Mutating a minibinder against an integrase SAM-like domain protein

The target is the integrase SAM-like N-terminal domain-containing protein from Acidobacteriota.

Target sequence: MPGQKLVEYLMPFLLHLAASGLTKKTIQKRVDNVWVLRAEIIRKFQETPRLRKKSVTEIINALLENDGPLLYHSDSEEQQRSFESTCRKLRRHLTDSSARPESTH

Starting binder sequence: NRERLEREIREDRRRLRRLRRRYRRLRREMRAVEREMDEAGARGNWDYFFFFFDELLPLLFPLVFVVYDYYSTLRRIRRRRERIRRM

Predicted complex (target, then binder):
Amino acid sequence: MPGQKLVEYLMPFLLHLAASGLTKKTIQKRVDNVWVLRAEIIRKFQETPRLRKKSVTEIINALLENDGPLLYHSDSEEQQRSFESTCRKLRRHLTDSSARPESTH
Amino acid sequence: NRERLEREIREDRRRLRRLRRRYRRLRREMRAVEREMDEAGARGNWDYFFFFFDELLPLLFPLVFVVYDYYSTLRRIRRRRERIRRM
């Protein structure tokens, strides 16, 4: 189920940020960067309709492979670095979750 | 002084209950959107899939900050209990 898979991918990372002790401003910035990643997913589907046969998991992993895409409206190197940092953290979070033994949850 | 700290802890526990209710409400709404996304994806209707994906944003941001507020409130309760214990 693509919608459930998407939430399964994003929610644990977002909740991790919320519980992390980071400032509200930092959490807001990271959440904003996740939403920018969402926009890039949509653009990718529009550019390459063949991706519609792939799972949401495969698409997200491909986008995160190089620390995220270049932003199509990049106004500053700082915005690009912040976005890439969030993408690295998300990828690391997803990798750590998949490397754990199977859970009976 | 002790009485004040204990009153503040009681207030924070009520806040935790309100935050739990808000979390459950937001999560129910998100699950409804997730089901619509799954139905659109199963039909191959990717326009509706991404329309519902955009509907998650107004739910996700409040949910993240409800969880943030919940853990901030828990930490405050712990600090006040520690202070009472040292009295």

All structures and effects on binding described here come from computation, and none was measured by experiment.

Candidate 1. D54→N, in the binder's second helix, is predicted to have a neutral influence on binding. The aspartate forms a salt bridge with target R38, and asparagine keeps its shape but drops the charge. The variant cannot be placed reliably on the target, so the tie says little about that bridge. The starting design remains the best design so far.

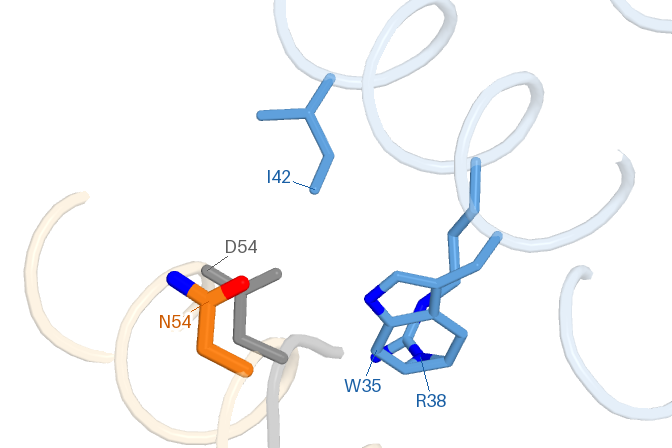
D54→N near target W35, R38 and I42, with the old side chain gray, the new one orange and target residues blue, as in all the close-ups. Each close-up shows one of several predicted models, with close polar atoms joined by dashes; the discussion ignores those that don't recur across predictions.

Candidate 2. Carrying Y71→P, the binder is expected to bind like the starting design. Y71, further along the second helix, rests against target A19. Proline removes the aromatic ring and tends to disrupt helices, but the modelled arrangement is too uncertain to show what happens here. Y71 stays.

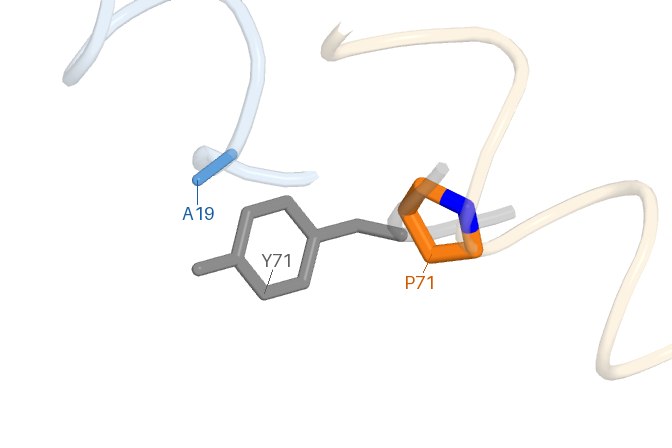
Y71→P beside target A19.

Candidate 3. When introduced together, D54→E/F65→L have no clear effect on predicted binding. Glutamate keeps the charge that pairs with target R38, on a longer arm, while leucine replaces a ring lying across target K24, I27 and Q28. Again no dependable complex emerges, and neither mutation is kept.

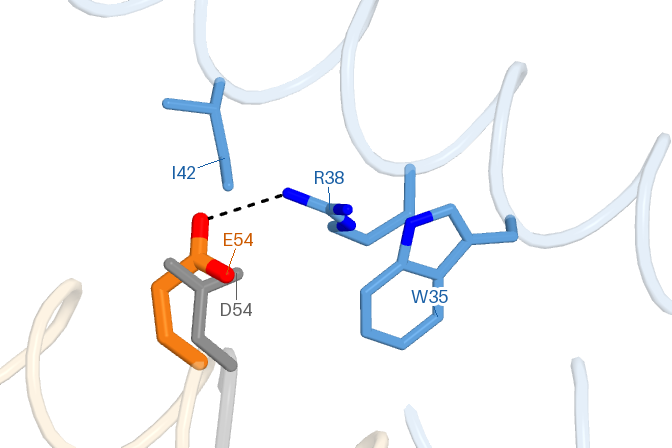
D54→E with target W35, R38 and I42.

Candidate 4. Here E34→D/Y71→R keeps computed binding steady. The first mutation shortens a side chain on the binder's first helix that touches target V7, and the second puts a positive charge opposite target A19. The binder's placement is too doubtful to assign new contacts, and the pair is dropped.

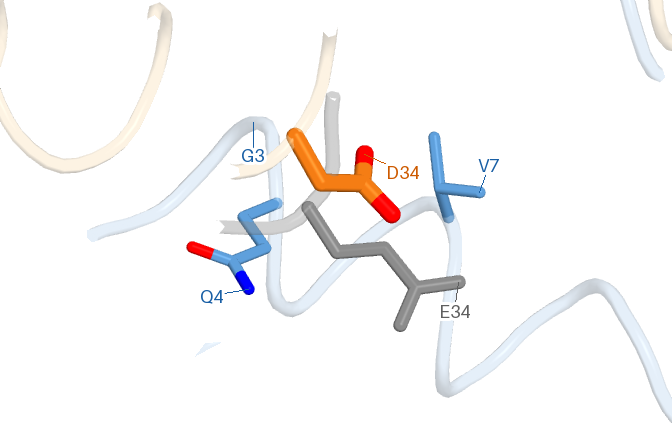
E34→D with target G3, Q4 and V7.

Candidate 5. In this binder, F65→L alone does not appreciably alter predicted binding. The phenylalanine covers target K24, I27 and Q28, whereas leucine only grazes K24. Losing so much contact without a penalty suggests that the ring contributes little in the starting design. F65 is retained.

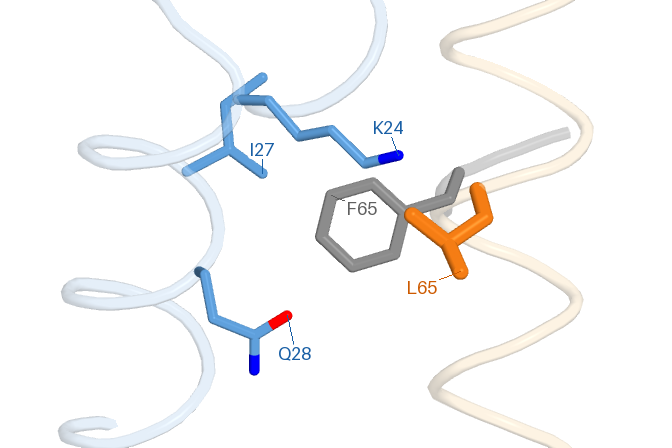
F65→L facing target K24, I27 and Q28.

Candidate 6. Modelled binding by the Y68→W variant resembles that of the starting design. Tyrosine lies against target K24 and I27; tryptophan keeps both, adds A18 and T23, and hydrogen bonds to the backbone of L22. Elsewhere the changes are mixed: binder W46 and F61 gain contacts, while E34 and D38 lose some near the target's N-terminus. These may cancel out, and the mutation is not adopted.

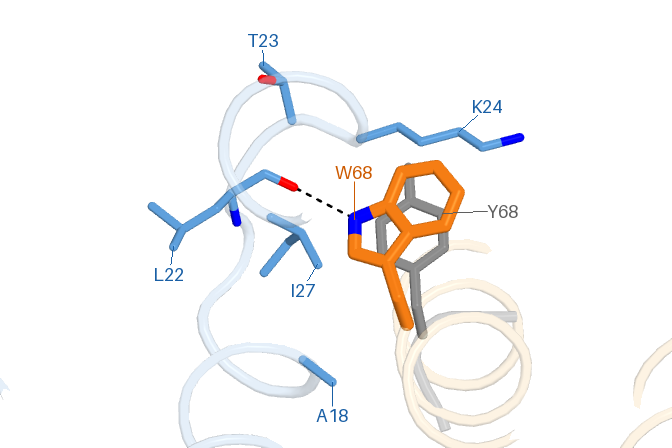
Y68→W among target A18, L22, T23, K24 and I27.

Candidate 7. L57→V, in the middle of the binding helix, is computed to be neutral for binding. Leucine touches target W35, and valine touches both W35 and R38, with binder F61 now reaching W35 as well. Exchanging one modest aliphatic side chain for another apparently changes little, so the starting design stands.

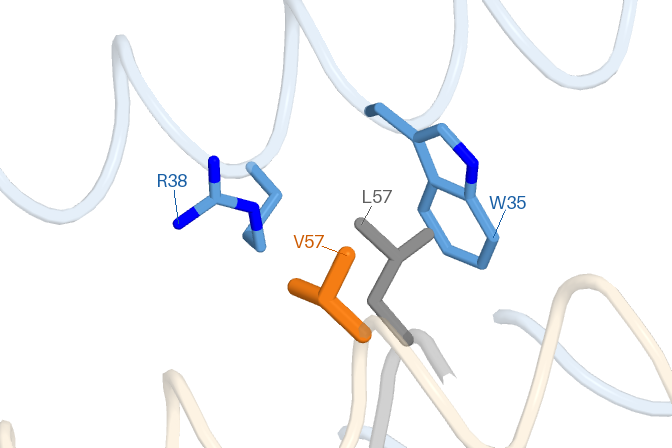
L57→V next to target W35 and R38.

Candidate 8. With E34→N, the binder is predicted to bind about as well as before. The shorter, uncharged side chain leaves target V7 for Q4, and binder L56 takes up contact with V7. This looks like an even trade, and it is not carried forward.

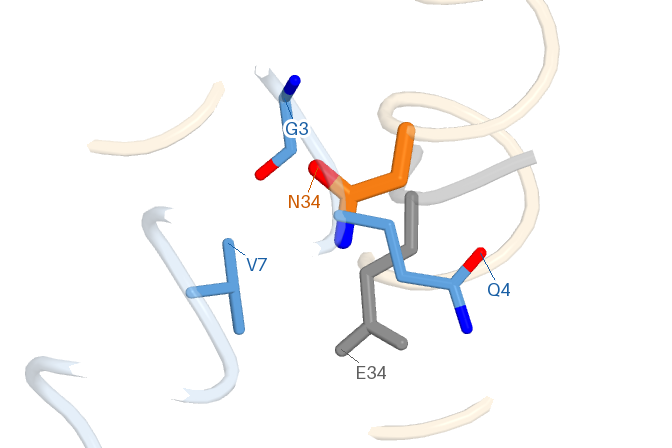
E34→N near target G3, Q4 and V7.

Candidate 9. Introducing V64→L/F65→S has essentially no effect on expected binding. Valine touches target V31, and the longer leucine extends to L14, L15 and A18 too. Serine, however, gives up the ring's hold on target K24, I27 and Q28, and binder D38 loses its hydrogen bonds to the backbone of target G3 and Q4. A gain at 64 could be masking these losses, but the pair cannot establish that. Both are set aside.

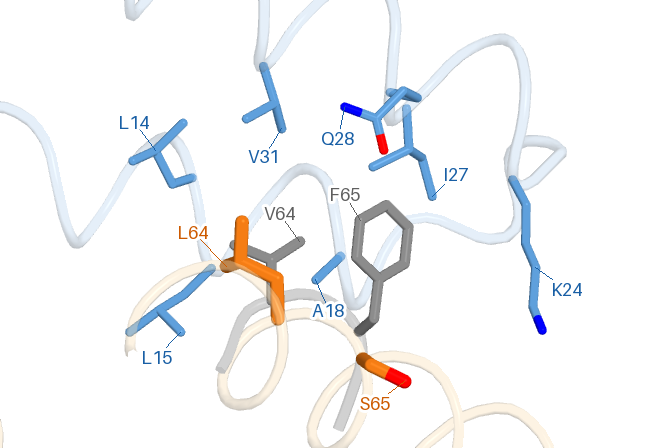
V64→L/F65→S against target L14, L15, A18, K24, I27, Q28 and V31.

Candidate 10. Here V64→S lowers predicted binding. A small polar side chain replaces the valine that meets target V31, and the complex can no longer be modelled with confidence. The likely cause is the loss of hydrophobic surface opposite a nonpolar patch, though there are no reliable contacts to confirm it. V64 stays.

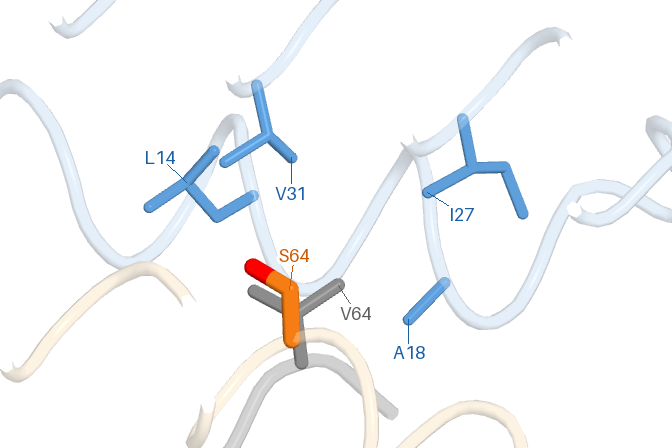
V64→S opposite target L14, A18, I27 and V31.

Candidate 11. In this binder, L57→W greatly boosts predicted binding. Where leucine reaches only target W35, the indole spreads across L14, V34, W35 and R38. Binder R27 also picks up target M11, while V64 loses V31. Since valine at 57 made no difference, I read this as a roomy, largely hydrophobic site that the smaller side chains leave underfilled. This becomes the best design so far.

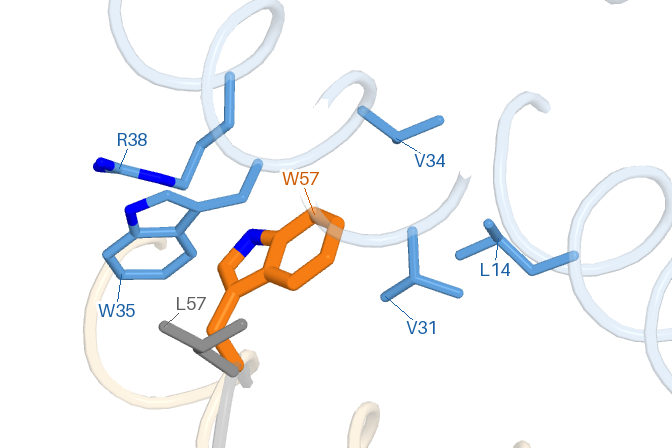
L57→W among target L14, V31, V34, W35 and R38.

Candidate 12. Computed binding by the Y68→H variant falls far behind that of the best design so far. Histidine touches the same target residues as tyrosine does in this background, A18, K24 and I27, and binder D69 even gains a salt bridge with target K24. The contacts therefore do not explain the drop. Given that tryptophan was tolerated earlier, a smaller, more polar ring may simply cover this surface less well. Y68 is kept.

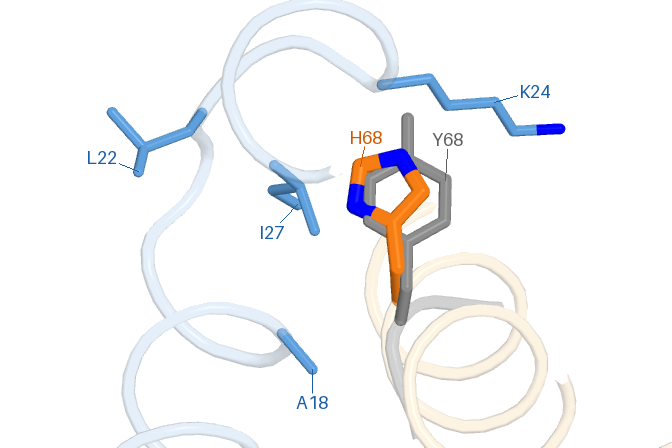
Y68→H with target A18, L22, K24 and I27.

Candidate 13. Y71→L, toward the end of the binding surface, is predicted to favor binding. Both side chains sit against target A19, so the local contact offers no obvious reason. The differences lie elsewhere: binder E34 gains target G3, F53 gains I41 and V64 gains L14, while F49 loses G3. A small resettling of the binder may be responsible. L71 joins W57 in the best design so far.

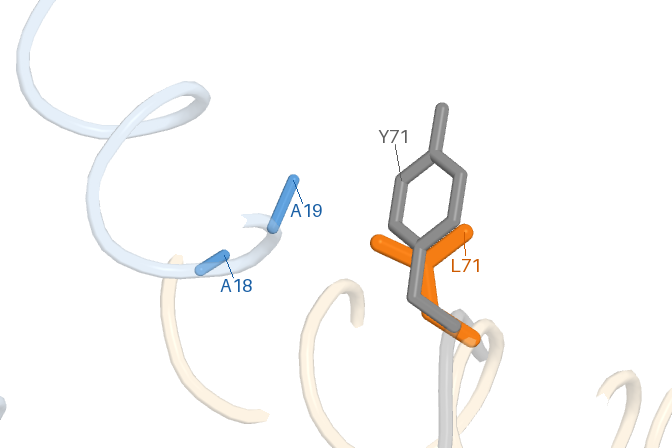
Y71→L beside target A18 and A19.

Candidate 14. Carrying F53→D/P58→M, the binder is expected to bind better than the best design so far. Aspartate trades the ring's contacts with target L6, R38, I41 and I42 for a salt bridge with R38. P58 only brushes target W35 and methionine finds no consistent partner, but removing a proline may regularize the helix. The first helix also shifts its contacts: binder E34 and M37 now meet target K5 and D38 forms a salt bridge with it, while M30 leaves target M11 and E34 leaves G3 and V7. Neither mutation can be credited alone, and both are carried forward.

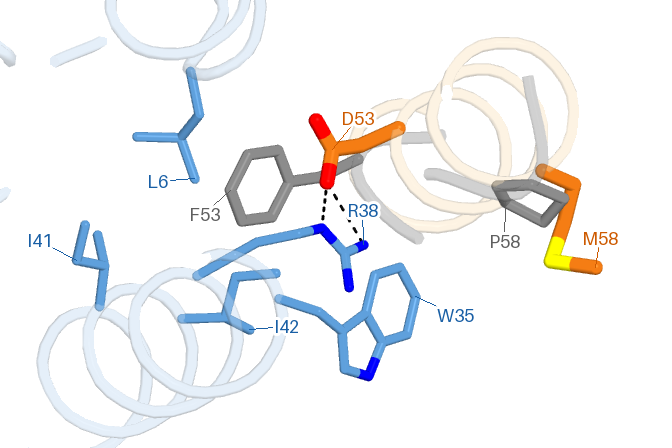
F53→D/P58→M with target L6, W35, R38, I41 and I42.

Candidate 15. Introduced into this design, E34→A/L56→H impairs predicted binding. Alanine touches target Q4 instead of K5, and binder M37 and D38 also lose K5, salt bridge included. Histidine keeps the leucine's contact with target V7 but sets a polar ring against a hydrophobic side chain. Either change could be the cause, and both are discarded.

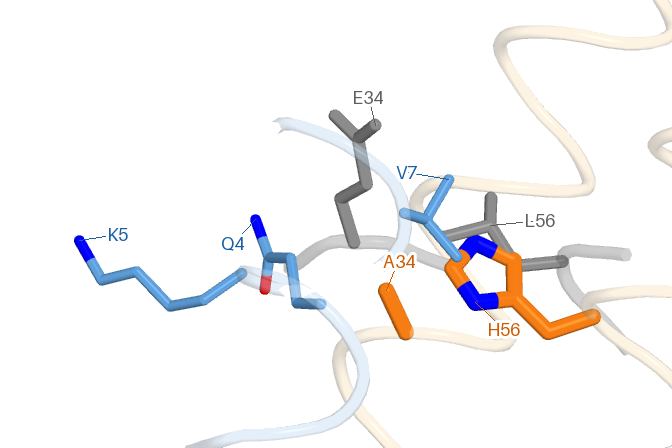
E34→A/L56→H near target Q4, K5 and V7.

Candidate 16. Here L71→Y, restoring the original residue, leaves modelled binding about level. Tyrosine meets target A19 just as leucine does, and binder F49 loses target G3. The advantage of leucine in candidate 13 thus seems to depend on the background, or to be less firm than it looked. L71 remains in place.

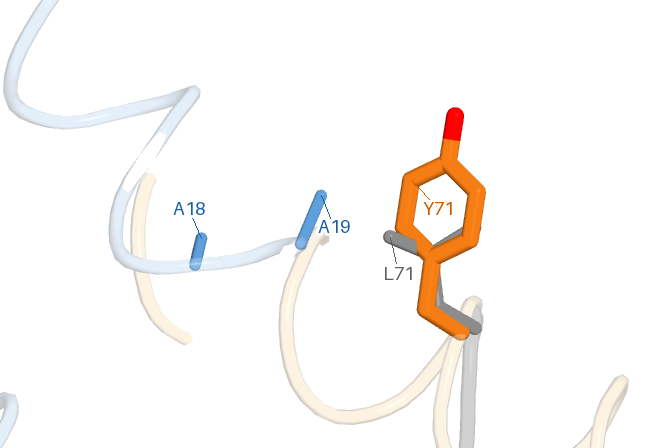
L71→Y beside target A18 and A19.

Candidate 17. In this binder, V64→Q sharply reduces predicted binding. Valine here touches target L14; glutamine reaches L14, A18 and V31 and hydrogen bonds to the L14 backbone, while binder F65 loses target I27. The added contacts probably cannot repay the cost of burying an amide among nonpolar residues. Serine also fared worse and leucine was tolerated within a pair, which points to polarity more than size. Valine is retained.

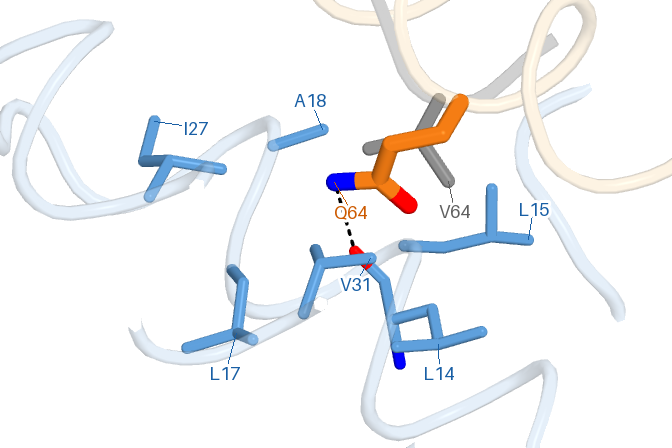
V64→Q among target L14, L15, L17, A18, I27 and V31.

Candidate 18. Predicted binding by the E34→A/L60→F variant trails far behind that of the best design so far. Phenylalanine keeps the leucine's contacts with target M11 and L14 and adds V7. As in candidate 15, A34 moves to target Q4 and the first helix loses its hold on K5. That shared loss may stem from E34→A, and the steeper fall could reflect crowding by the ring, but neither mutation is tested alone. Neither is kept.

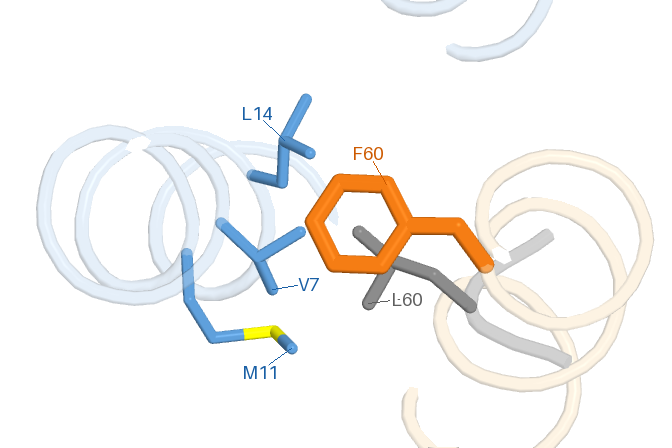
L60→F against target V7, M11 and L14.

Candidate 19. D38→N/F50→N, one in each binding helix, is computed to strongly disfavor binding. N38 exchanges the salt bridge to target K5 for a hydrogen bond to Q4, and binder E34 and M37 lose K5 too. N50 abandons the hydrophobic target residues I42 and F45 and makes only glancing contact with Q46. A charge pair and a nonpolar contact disappear together, so their shares of the loss are unknown. The pair is dropped.

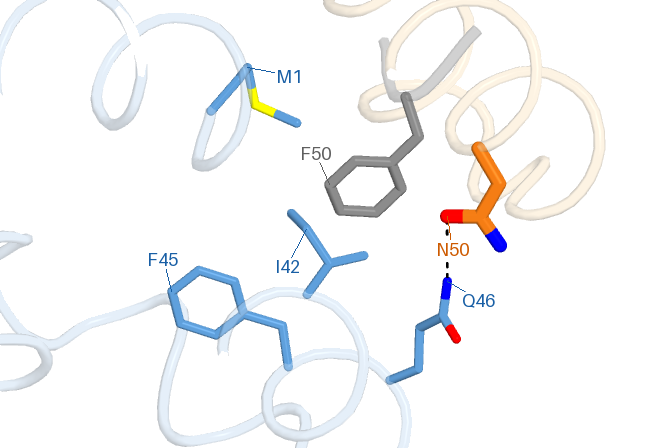
F50→N with target M1, I42, F45 and Q46.

The best design overall is candidate 14, which carries F53→D/L57→W/P58→M/Y71→L. It is predicted to bind far better than the starting design, with a confidently modelled interface.

Final binder sequence: NRERLEREIREDRRRLRRLRRRYRRLRREMRAVEREMDEAGARGNWDYFFFFDDELWMLLFPLVFVVYDYLSTLRRIRRRRERIRRM

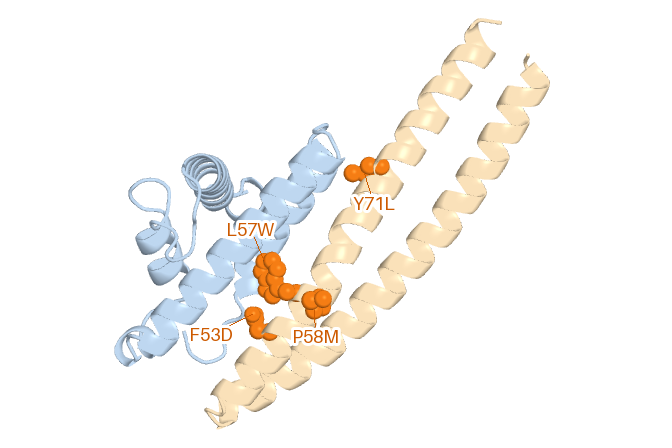
The whole final complex, with the target pale blue, the binder pale orange and the side chains that differ from the start as orange spheres.

For this target, the predictions favor a helix with a hydrophobic face and acidic partners nearby for the target's basic residues. The clearest preference is a large aromatic at binder position 57, where tryptophan spans target L10, L14, V34, W35 and R38. Around it, the favored design keeps binder L56 on target V7, L60 on M11 and L14, F61 on V31 and W35, and V64 on L14. Position 64 appears to need a nonpolar side chain. Position 68, facing target A18, K24 and I27, does best with a large aromatic, whereas 65 and 71 look more permissive.

At the other end, the predictions favor keeping binder F50 against target I42 and F45, D53 paired with target R38 in a helix without P58, and E34, M37 and D38 gathered around target K5, though this evidence comes from paired mutations. They argue against serine or glutamine at 64, histidine at 68, and combinations that release target K5 while making 50 or 56 polar or 60 bulkier. Extra contacts or a new hydrogen bond do not by themselves improve predicted binding; the side chain also has to suit the surface it covers.